# Mutating a nanobody against Klebsiella butyryl-CoA dehydrogenase

The target, butyryl-CoA dehydrogenase from Klebsiella (possibly one domain of it): MIHPERDDWARQLTALRQQMAEQAASLDASGEFPWRNIDHLRAGGWLSLAVPPSCGGAGASLAQLQQVIAAIAWGEPATALIVCMQYLHHLRLAENGPPGTRRCASRFFTML

The starting nanobody, numbered sequentially along its chain: EVQLVESGGGLVQAGGSLRLSCVASGITSFLDTLAWYRQPPGNERDWVATISSFGPYYADSVKGRFTVSRDNAKNTLYLQMNSLEPEDTATYYCWDQQNRIWGQGTLVTVSS

All structures and outcomes here are computed predictions, and none has been confirmed by experiment.

## F30->L + T50->Y

With F30->L + T50->Y, predicted binding is much weaker than for the starting design, which remains the current lead. Binder F30, in CDR1, has no stable partner, whereas T50, in CDR2, rests against target P53 and hydrogen-bonds to its backbone. The mutant cannot be placed reliably. Tyrosine may be too large for the threonine's space, though the two mutations are not separated.

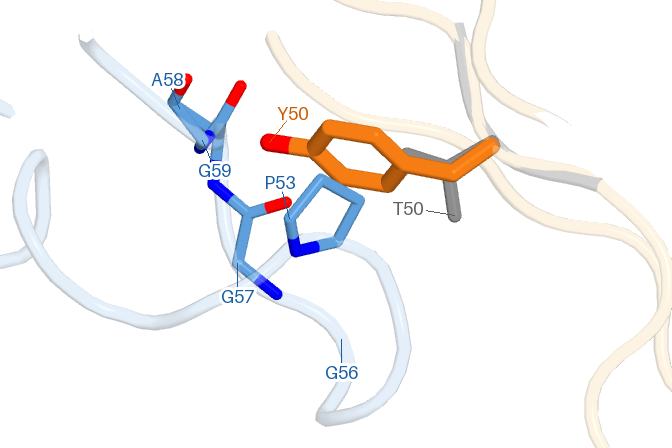
T50->Y, with the mutant laid onto the earlier pose, showing the old side chain in gray, the new in orange and target P53 and G56 to G59 in blue. Dashes in these pictures mark polar contacts in a single prediction; the discussion ignores those that don't recur across predictions.

## F30->Y + S53->A

Predicted affinity is higher with F30->Y + S53->A, and this mutant becomes the current lead. Unlike the phenylalanine, binder Y30 settles against target D8 and Q12, polar neighbours that may suit a hydroxyl-bearing ring. In CDR2, position 53 merely trades a glancing contact with target R6 for one with E5. Either mutation, or both, could supply the gain.

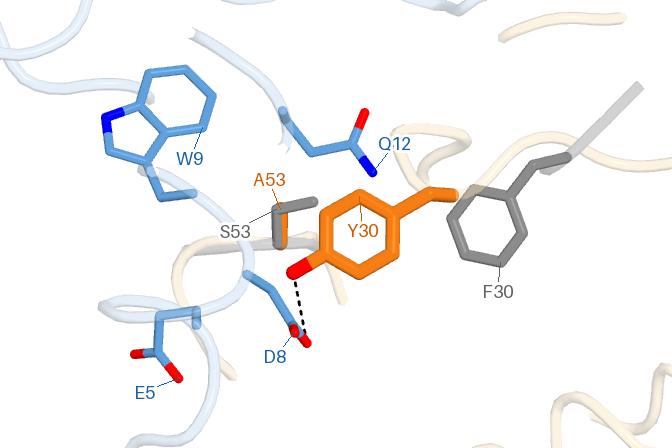
F30->Y + S53->A near target E5, D8, W9 and Q12, with the old binder laid onto the new pose.

## F54->Y

F54->Y makes predicted binding much weaker. In the current lead, this CDR2 phenylalanine nestles among target W9, L49, A58, A60 and Q64, a largely hydrophobic pocket built from helix and loop residues. With tyrosine, no dependable pose emerges. The only addition is a hydroxyl, so the pocket probably lacks either the room or a hydrogen-bond partner for it.

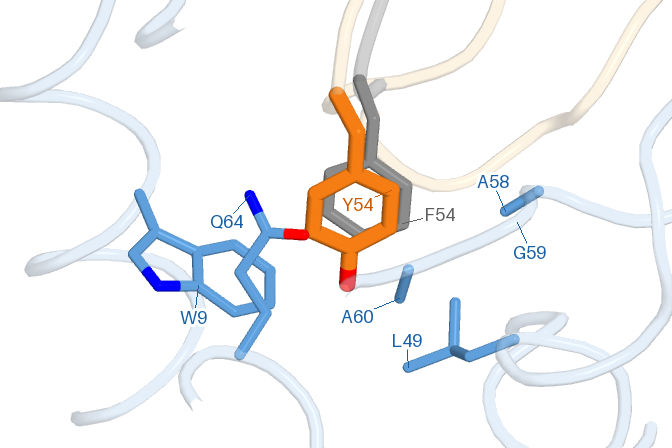
F54->Y among target W9, L49, A58, A60 and Q64.

## F54->T + R100->S

The mutant F54->T + R100->S has far lower predicted affinity. It gives up the ring in the target's W9 pocket and a CDR3 arginine that only grazes target G97 and P99, and its placement is uncertain. A small, polar threonine replacing the ring is the likelier cause, but a cost from R100->S cannot be excluded.

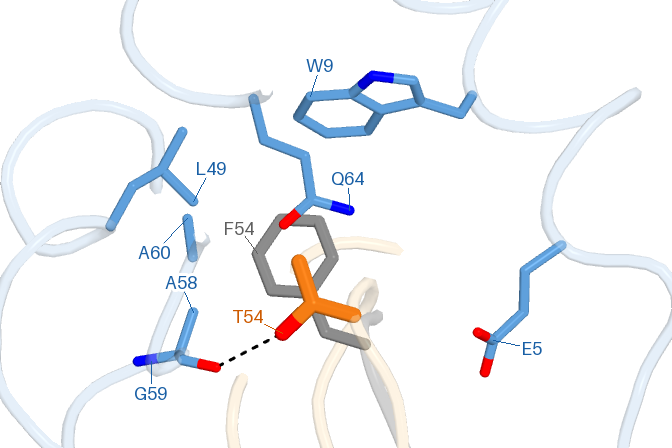
F54->T with target W9, L49, A58, A60 and Q64 around it.

## S29->A + T50->Q

Combining S29->A + T50->Q leaves predicted binding much weaker. Binder position 29, in CDR1, loses its light touch on target A43 and G44. Binder Q50 still meets target P53, but its hydrogen bond goes to the backbone of G57 instead. The nanobody shifts, parting its T33 from target G57 and A58 and its Y37 from target P98. As with tyrosine, a longer side chain at 50 may not fit against this loop.

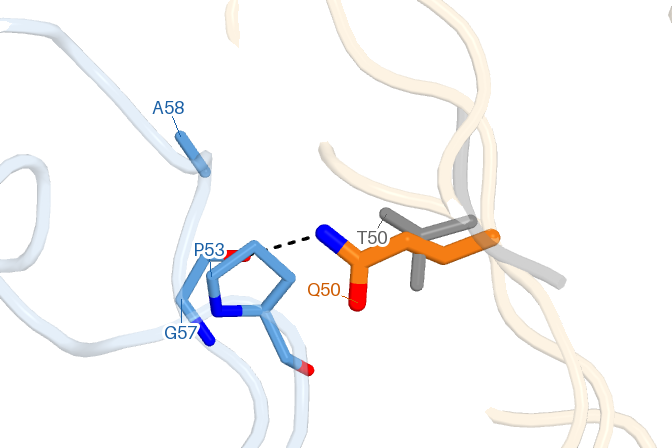
T50->Q beside target P53, G57 and A58.

## S29->N

Predicted affinity is essentially unchanged by S29->N, and the mutation is not kept. Where serine only brushes the helical target residues A43 and G44, asparagine hydrogen-bonds to the A43 backbone. Binder Q98 also gains a bond to the backbone of target R42. These bonds may do little more than replace those made with water.

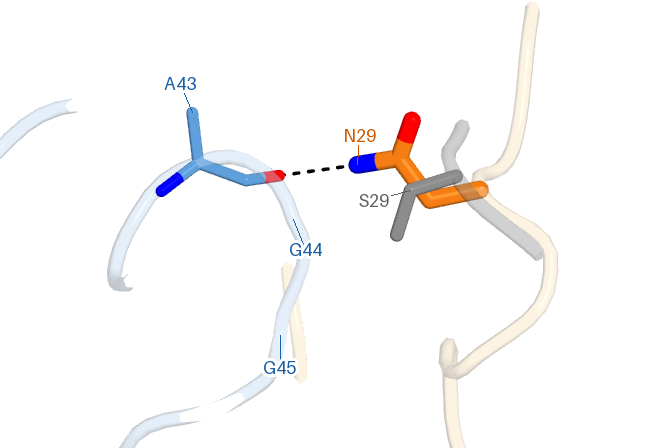
S29->N next to target A43, G44 and G45.

## S29->N + Y30->G

For S29->N + Y30->G, predicted binding is about level with the current lead, which stays. This time binder N29 only skims target A43 and G44. Glycine at 30 gives up the ring's packing against target D8 and Q12 for faint contacts with Q12 and G44, and binder T33 leaves target G57. The tyrosine thus looks dispensable, at least alongside N29, which cautions against crediting it alone for the earlier gain.

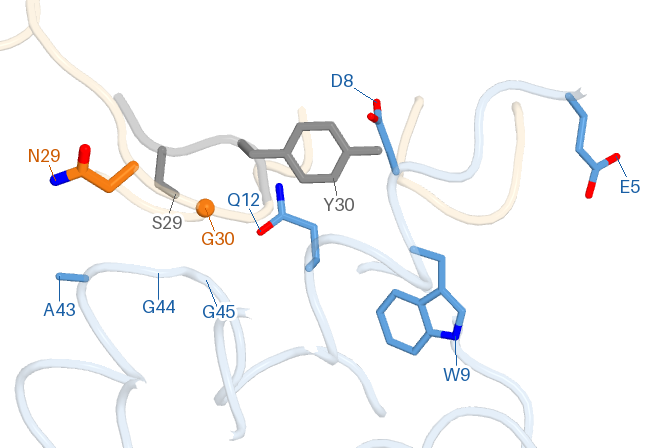
S29->N + Y30->G near target D8, Q12, A43 and G44.

## Y57->I

Predicted affinity is far lower after Y57->I. Both side chains at this CDR2 position lie against target P53, and the losses appear elsewhere. Binder S52 no longer hydrogen-bonds to the backbone of target A58, and binder Y37 and W95 come away from target P98. Isoleucine branches close to the backbone, which may disturb how CDR2 seats on the target.

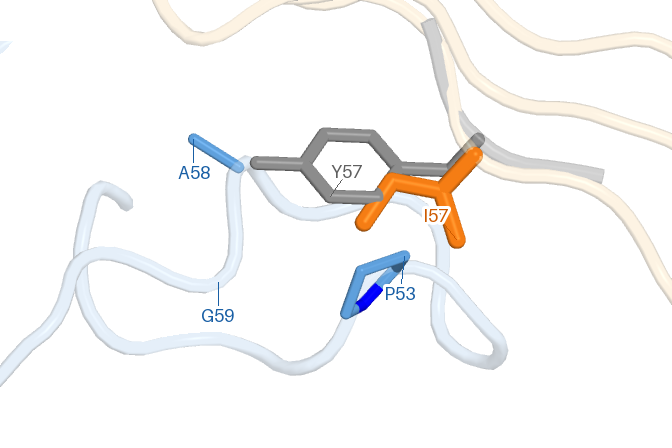
Y57->I alongside target P53, A58 and G59.

## F54->N

F54->N gives much weaker predicted binding. The phenylalanine's fit among target W9, L49, A58, A60 and Q64 gives way to a complex too uncertain to interpret. A short, polar amide is presumably a poor substitute for a ring in such nonpolar surroundings.

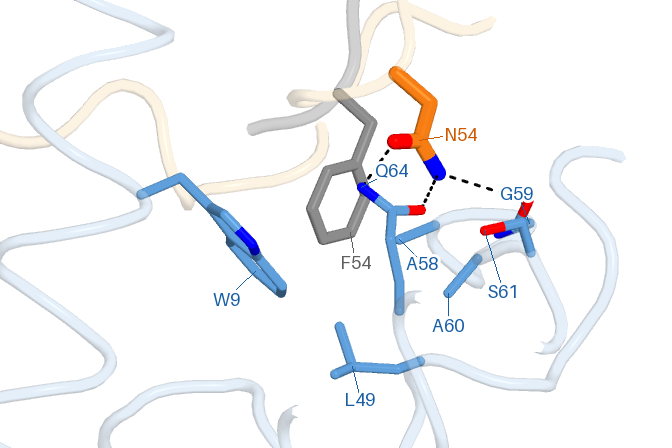
F54->N amid target W9, L49, A58, A60 and Q64.

## F54->L

With F54->L, predicted affinity is lower, though less severely than with tyrosine or asparagine. Leucine keeps target W9, A58, A60 and Q64 but misses L49, and binder T33 loses target A58. Hydrophobic character seems enough to hold the pose, while filling the pocket appears to take phenylalanine's longer, flat ring.

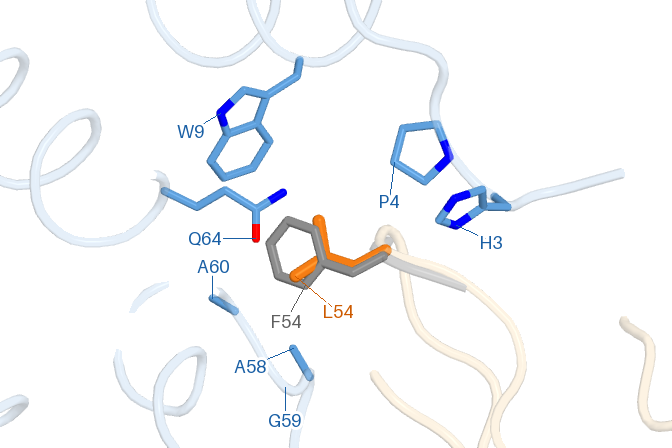
F54->L facing target W9, A58, A60 and Q64.

## L31->I + T33->D

The CDR1 pair L31->I + T33->D weakens predicted binding. Binder L31 lies against target W9, G45 and W46, whereas I31 only grazes M1. Binder D33 keeps threonine's contacts with target G57 and A58.

The pose shifts, taking binder Y30 off target D8 and Q12 and binder Y37 off P98. In the framework, W47 gains a backbone hydrogen bond with target G100, but R45 presses against the like-charged target R102. Either the altered branching at 31 or the new charge at 33 could drive the move.

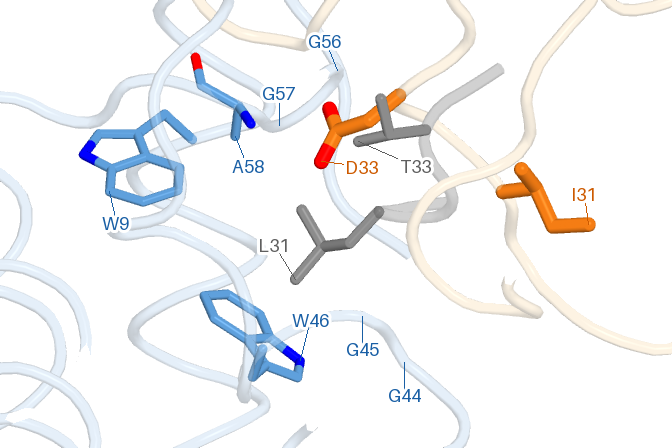
L31->I + T33->D with target W9, G45, W46, G57 and A58.

## A53->P

A53->P makes no appreciable difference to predicted affinity, so alanine stays. Either residue sits at the very edge of contact with target E5, and binder L31 picks up target G44 in the mutant. CDR2 apparently tolerates proline's restricted backbone here without profiting from it.

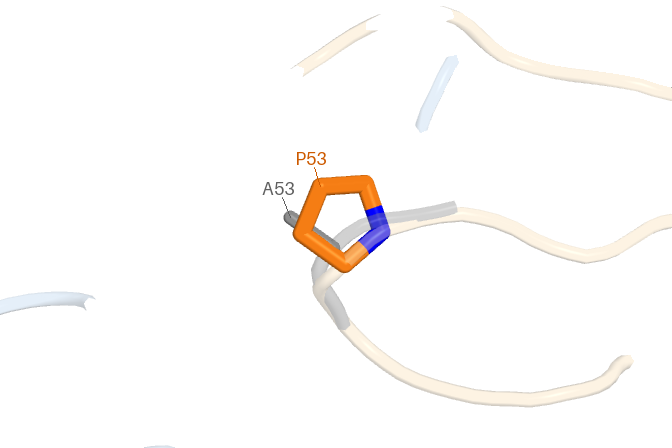
A53->P, with no target residue near enough to be drawn.

## L31->V + P56->I

Predicted binding is weaker for L31->V + P56->I. Binder V31 retains target W46 and forms a backbone-to-backbone hydrogen bond with G44, but lacks leucine's packing against W9 and G45. Position 56, in CDR2, has no lasting target contact either way. Valine's shorter reach could explain the loss, as could removing a proline that shapes the loop carrying F54.

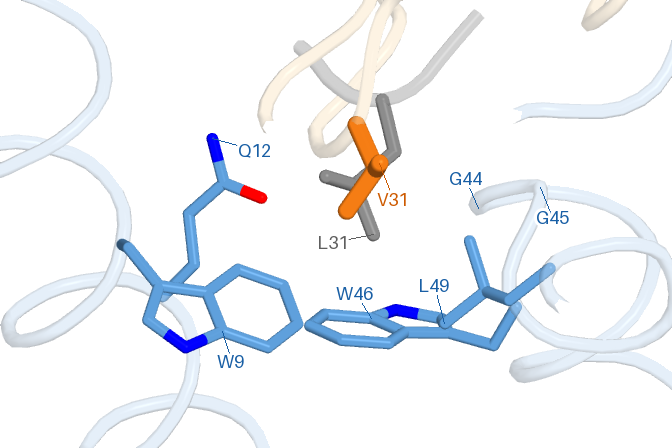
L31->V near target W9, G44, G45 and W46.

## A53->W + F54->L

Together, A53->W + F54->L lower predicted affinity sharply. Binder W53 reaches target W9 and Q12, where alanine only brushed E5. Its neighbour L54 holds target W9, A58 and A60 but not L49 or Q64, and binder T33 loses target A58. The drop exceeds that for F54->L alone, suggesting that the bulky tryptophan hinders seating in the pocket despite its new contacts.

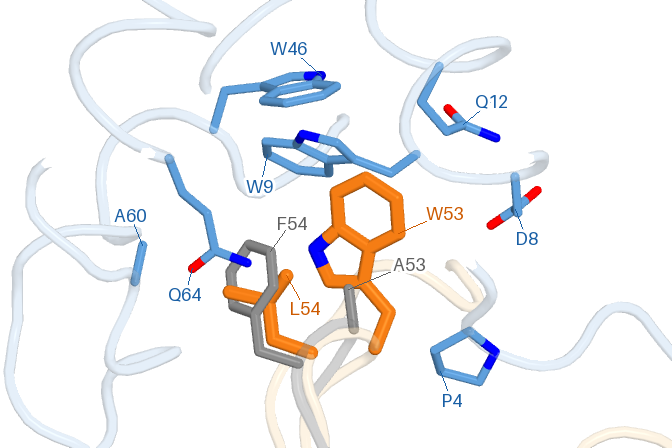
A53->W + F54->L beside target W9, Q12, A60 and Q64.

## F54->G

Predicted binding is far weaker with F54->G. No side chain remains to occupy the space between target W9, L49 and their neighbours, and the nanobody finds no convincing pose. An empty pocket is the simplest explanation, perhaps compounded by a more flexible CDR2.

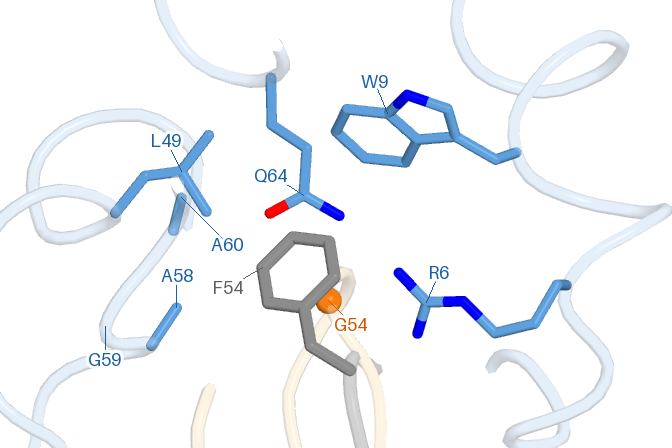
F54->G surrounded by target W9, L49, A58, A60 and Q64.

## Y57->N

Y57->N leaves predicted affinity about where it was and is not carried forward. Asparagine rests against target P53, as tyrosine does. An aromatic ring is evidently optional at binder position 57, so isoleucine's penalty more likely reflects its shape than the loss of the ring.

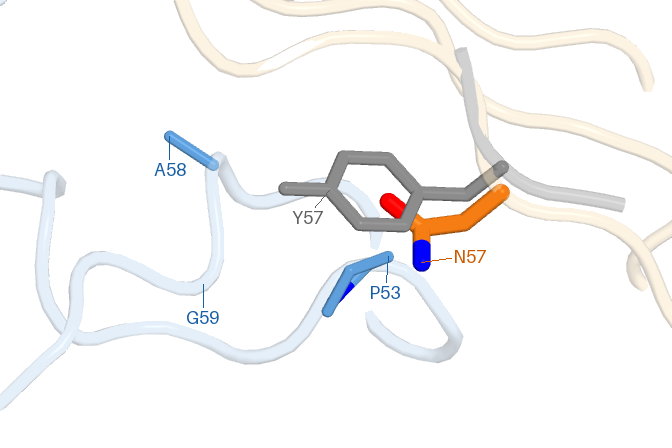
Y57->N next to target P53, A58 and G59.

## L31->Y + S52->Y

For L31->Y + S52->Y, predicted binding is much weaker. In the current lead, binder L31 fits against target W9, G45 and W46, while binder S52 tucks against target A58 and hydrogen-bonds to its backbone. The mutant has no trustworthy pose. Tyrosine could crowd either site, particularly where a small serine approaches the target's main chain.

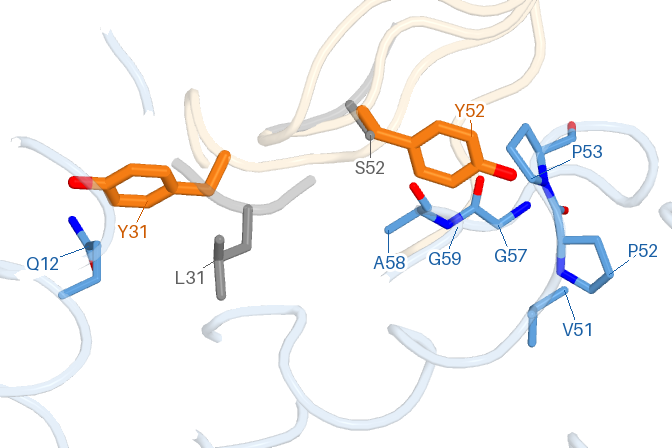
L31->Y + S52->Y, with the mutant laid onto the earlier pose, near target Q12, P53, G57, A58 and G59.

## W95->R

W95->R raises predicted affinity, and the mutant becomes the current lead. The CDR3 tryptophan lies against target P98 and P99, whereas arginine finds no consistent partner. Binder T33 also loses target G57 and A58, and binder Y37 loses target P98. These changes are all losses and do not explain the improvement.

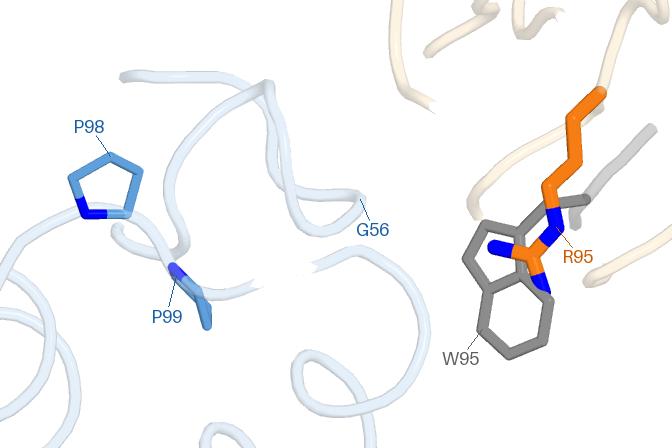
W95->R with target G56, P98 and P99.

## F30->Y + S53->A + W95->R

The best design overall carries F30->Y + S53->A + W95->R. Its predicted binding is much stronger than that of the starting nanobody, and its interface is modelled with moderate confidence.

Its sequence: EVQLVESGGGLVQAGGSLRLSCVASGITSYLDTLAWYRQPPGNERDWVATISAFGPYYADSVKGRFTVSRDNAKNTLYLQMNSLEPEDTATYYCRDQQNRIWGQGTLVTVSS

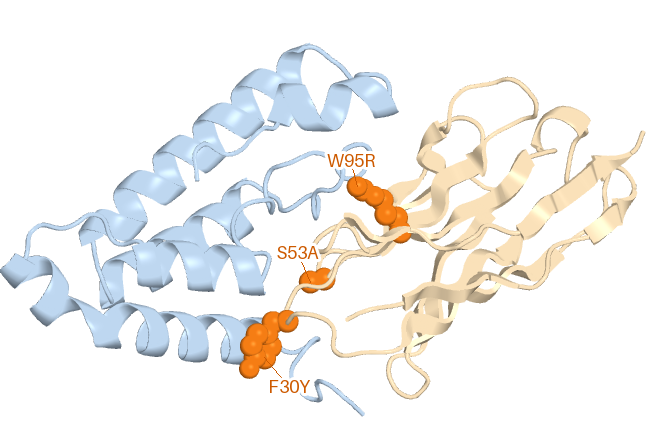
The whole final complex, with the target in pale blue, the binder in pale orange and the side chains from F30->Y + S53->A + W95->R as orange spheres.

## What this target wants from a binder

Above all, the predictions favor phenylalanine at binder position 54, in the pocket formed by target W9, L49, A58, A60 and Q64. Leucine is only a partial substitute, and tyrosine, small polar residues and glycine are best avoided. Nearby, leucine appears preferred at binder position 31, meeting target W46 and L49 in the final complex, although its replacements all come paired with other mutations.

The target's loop from P53 to G59 offers backbone hydrogen bonds: P53 to binder W47 and T50, A58 to binder S52, and G59 to binder Y57. Small hydroxyl side chains seem to suit 50 and 52, since every double mutant that enlarges one has much lower predicted affinity. Position 57 accepts tyrosine or asparagine but not isoleucine. Binder E44 adds a salt bridge to target R102, though neither it nor W47 is tested by mutation.

The binder's edges are more forgiving. Position 29 takes serine or asparagine, 30 tolerates glycine alongside N29, and 53 takes a compact alanine or proline, while tryptophan there looks unfavorable. At 95, arginine is favored over tryptophan for no evident structural reason. Overall, the predictions favor keeping the pocket filled and the fit to the loop undisturbed over adding contacts around the rim.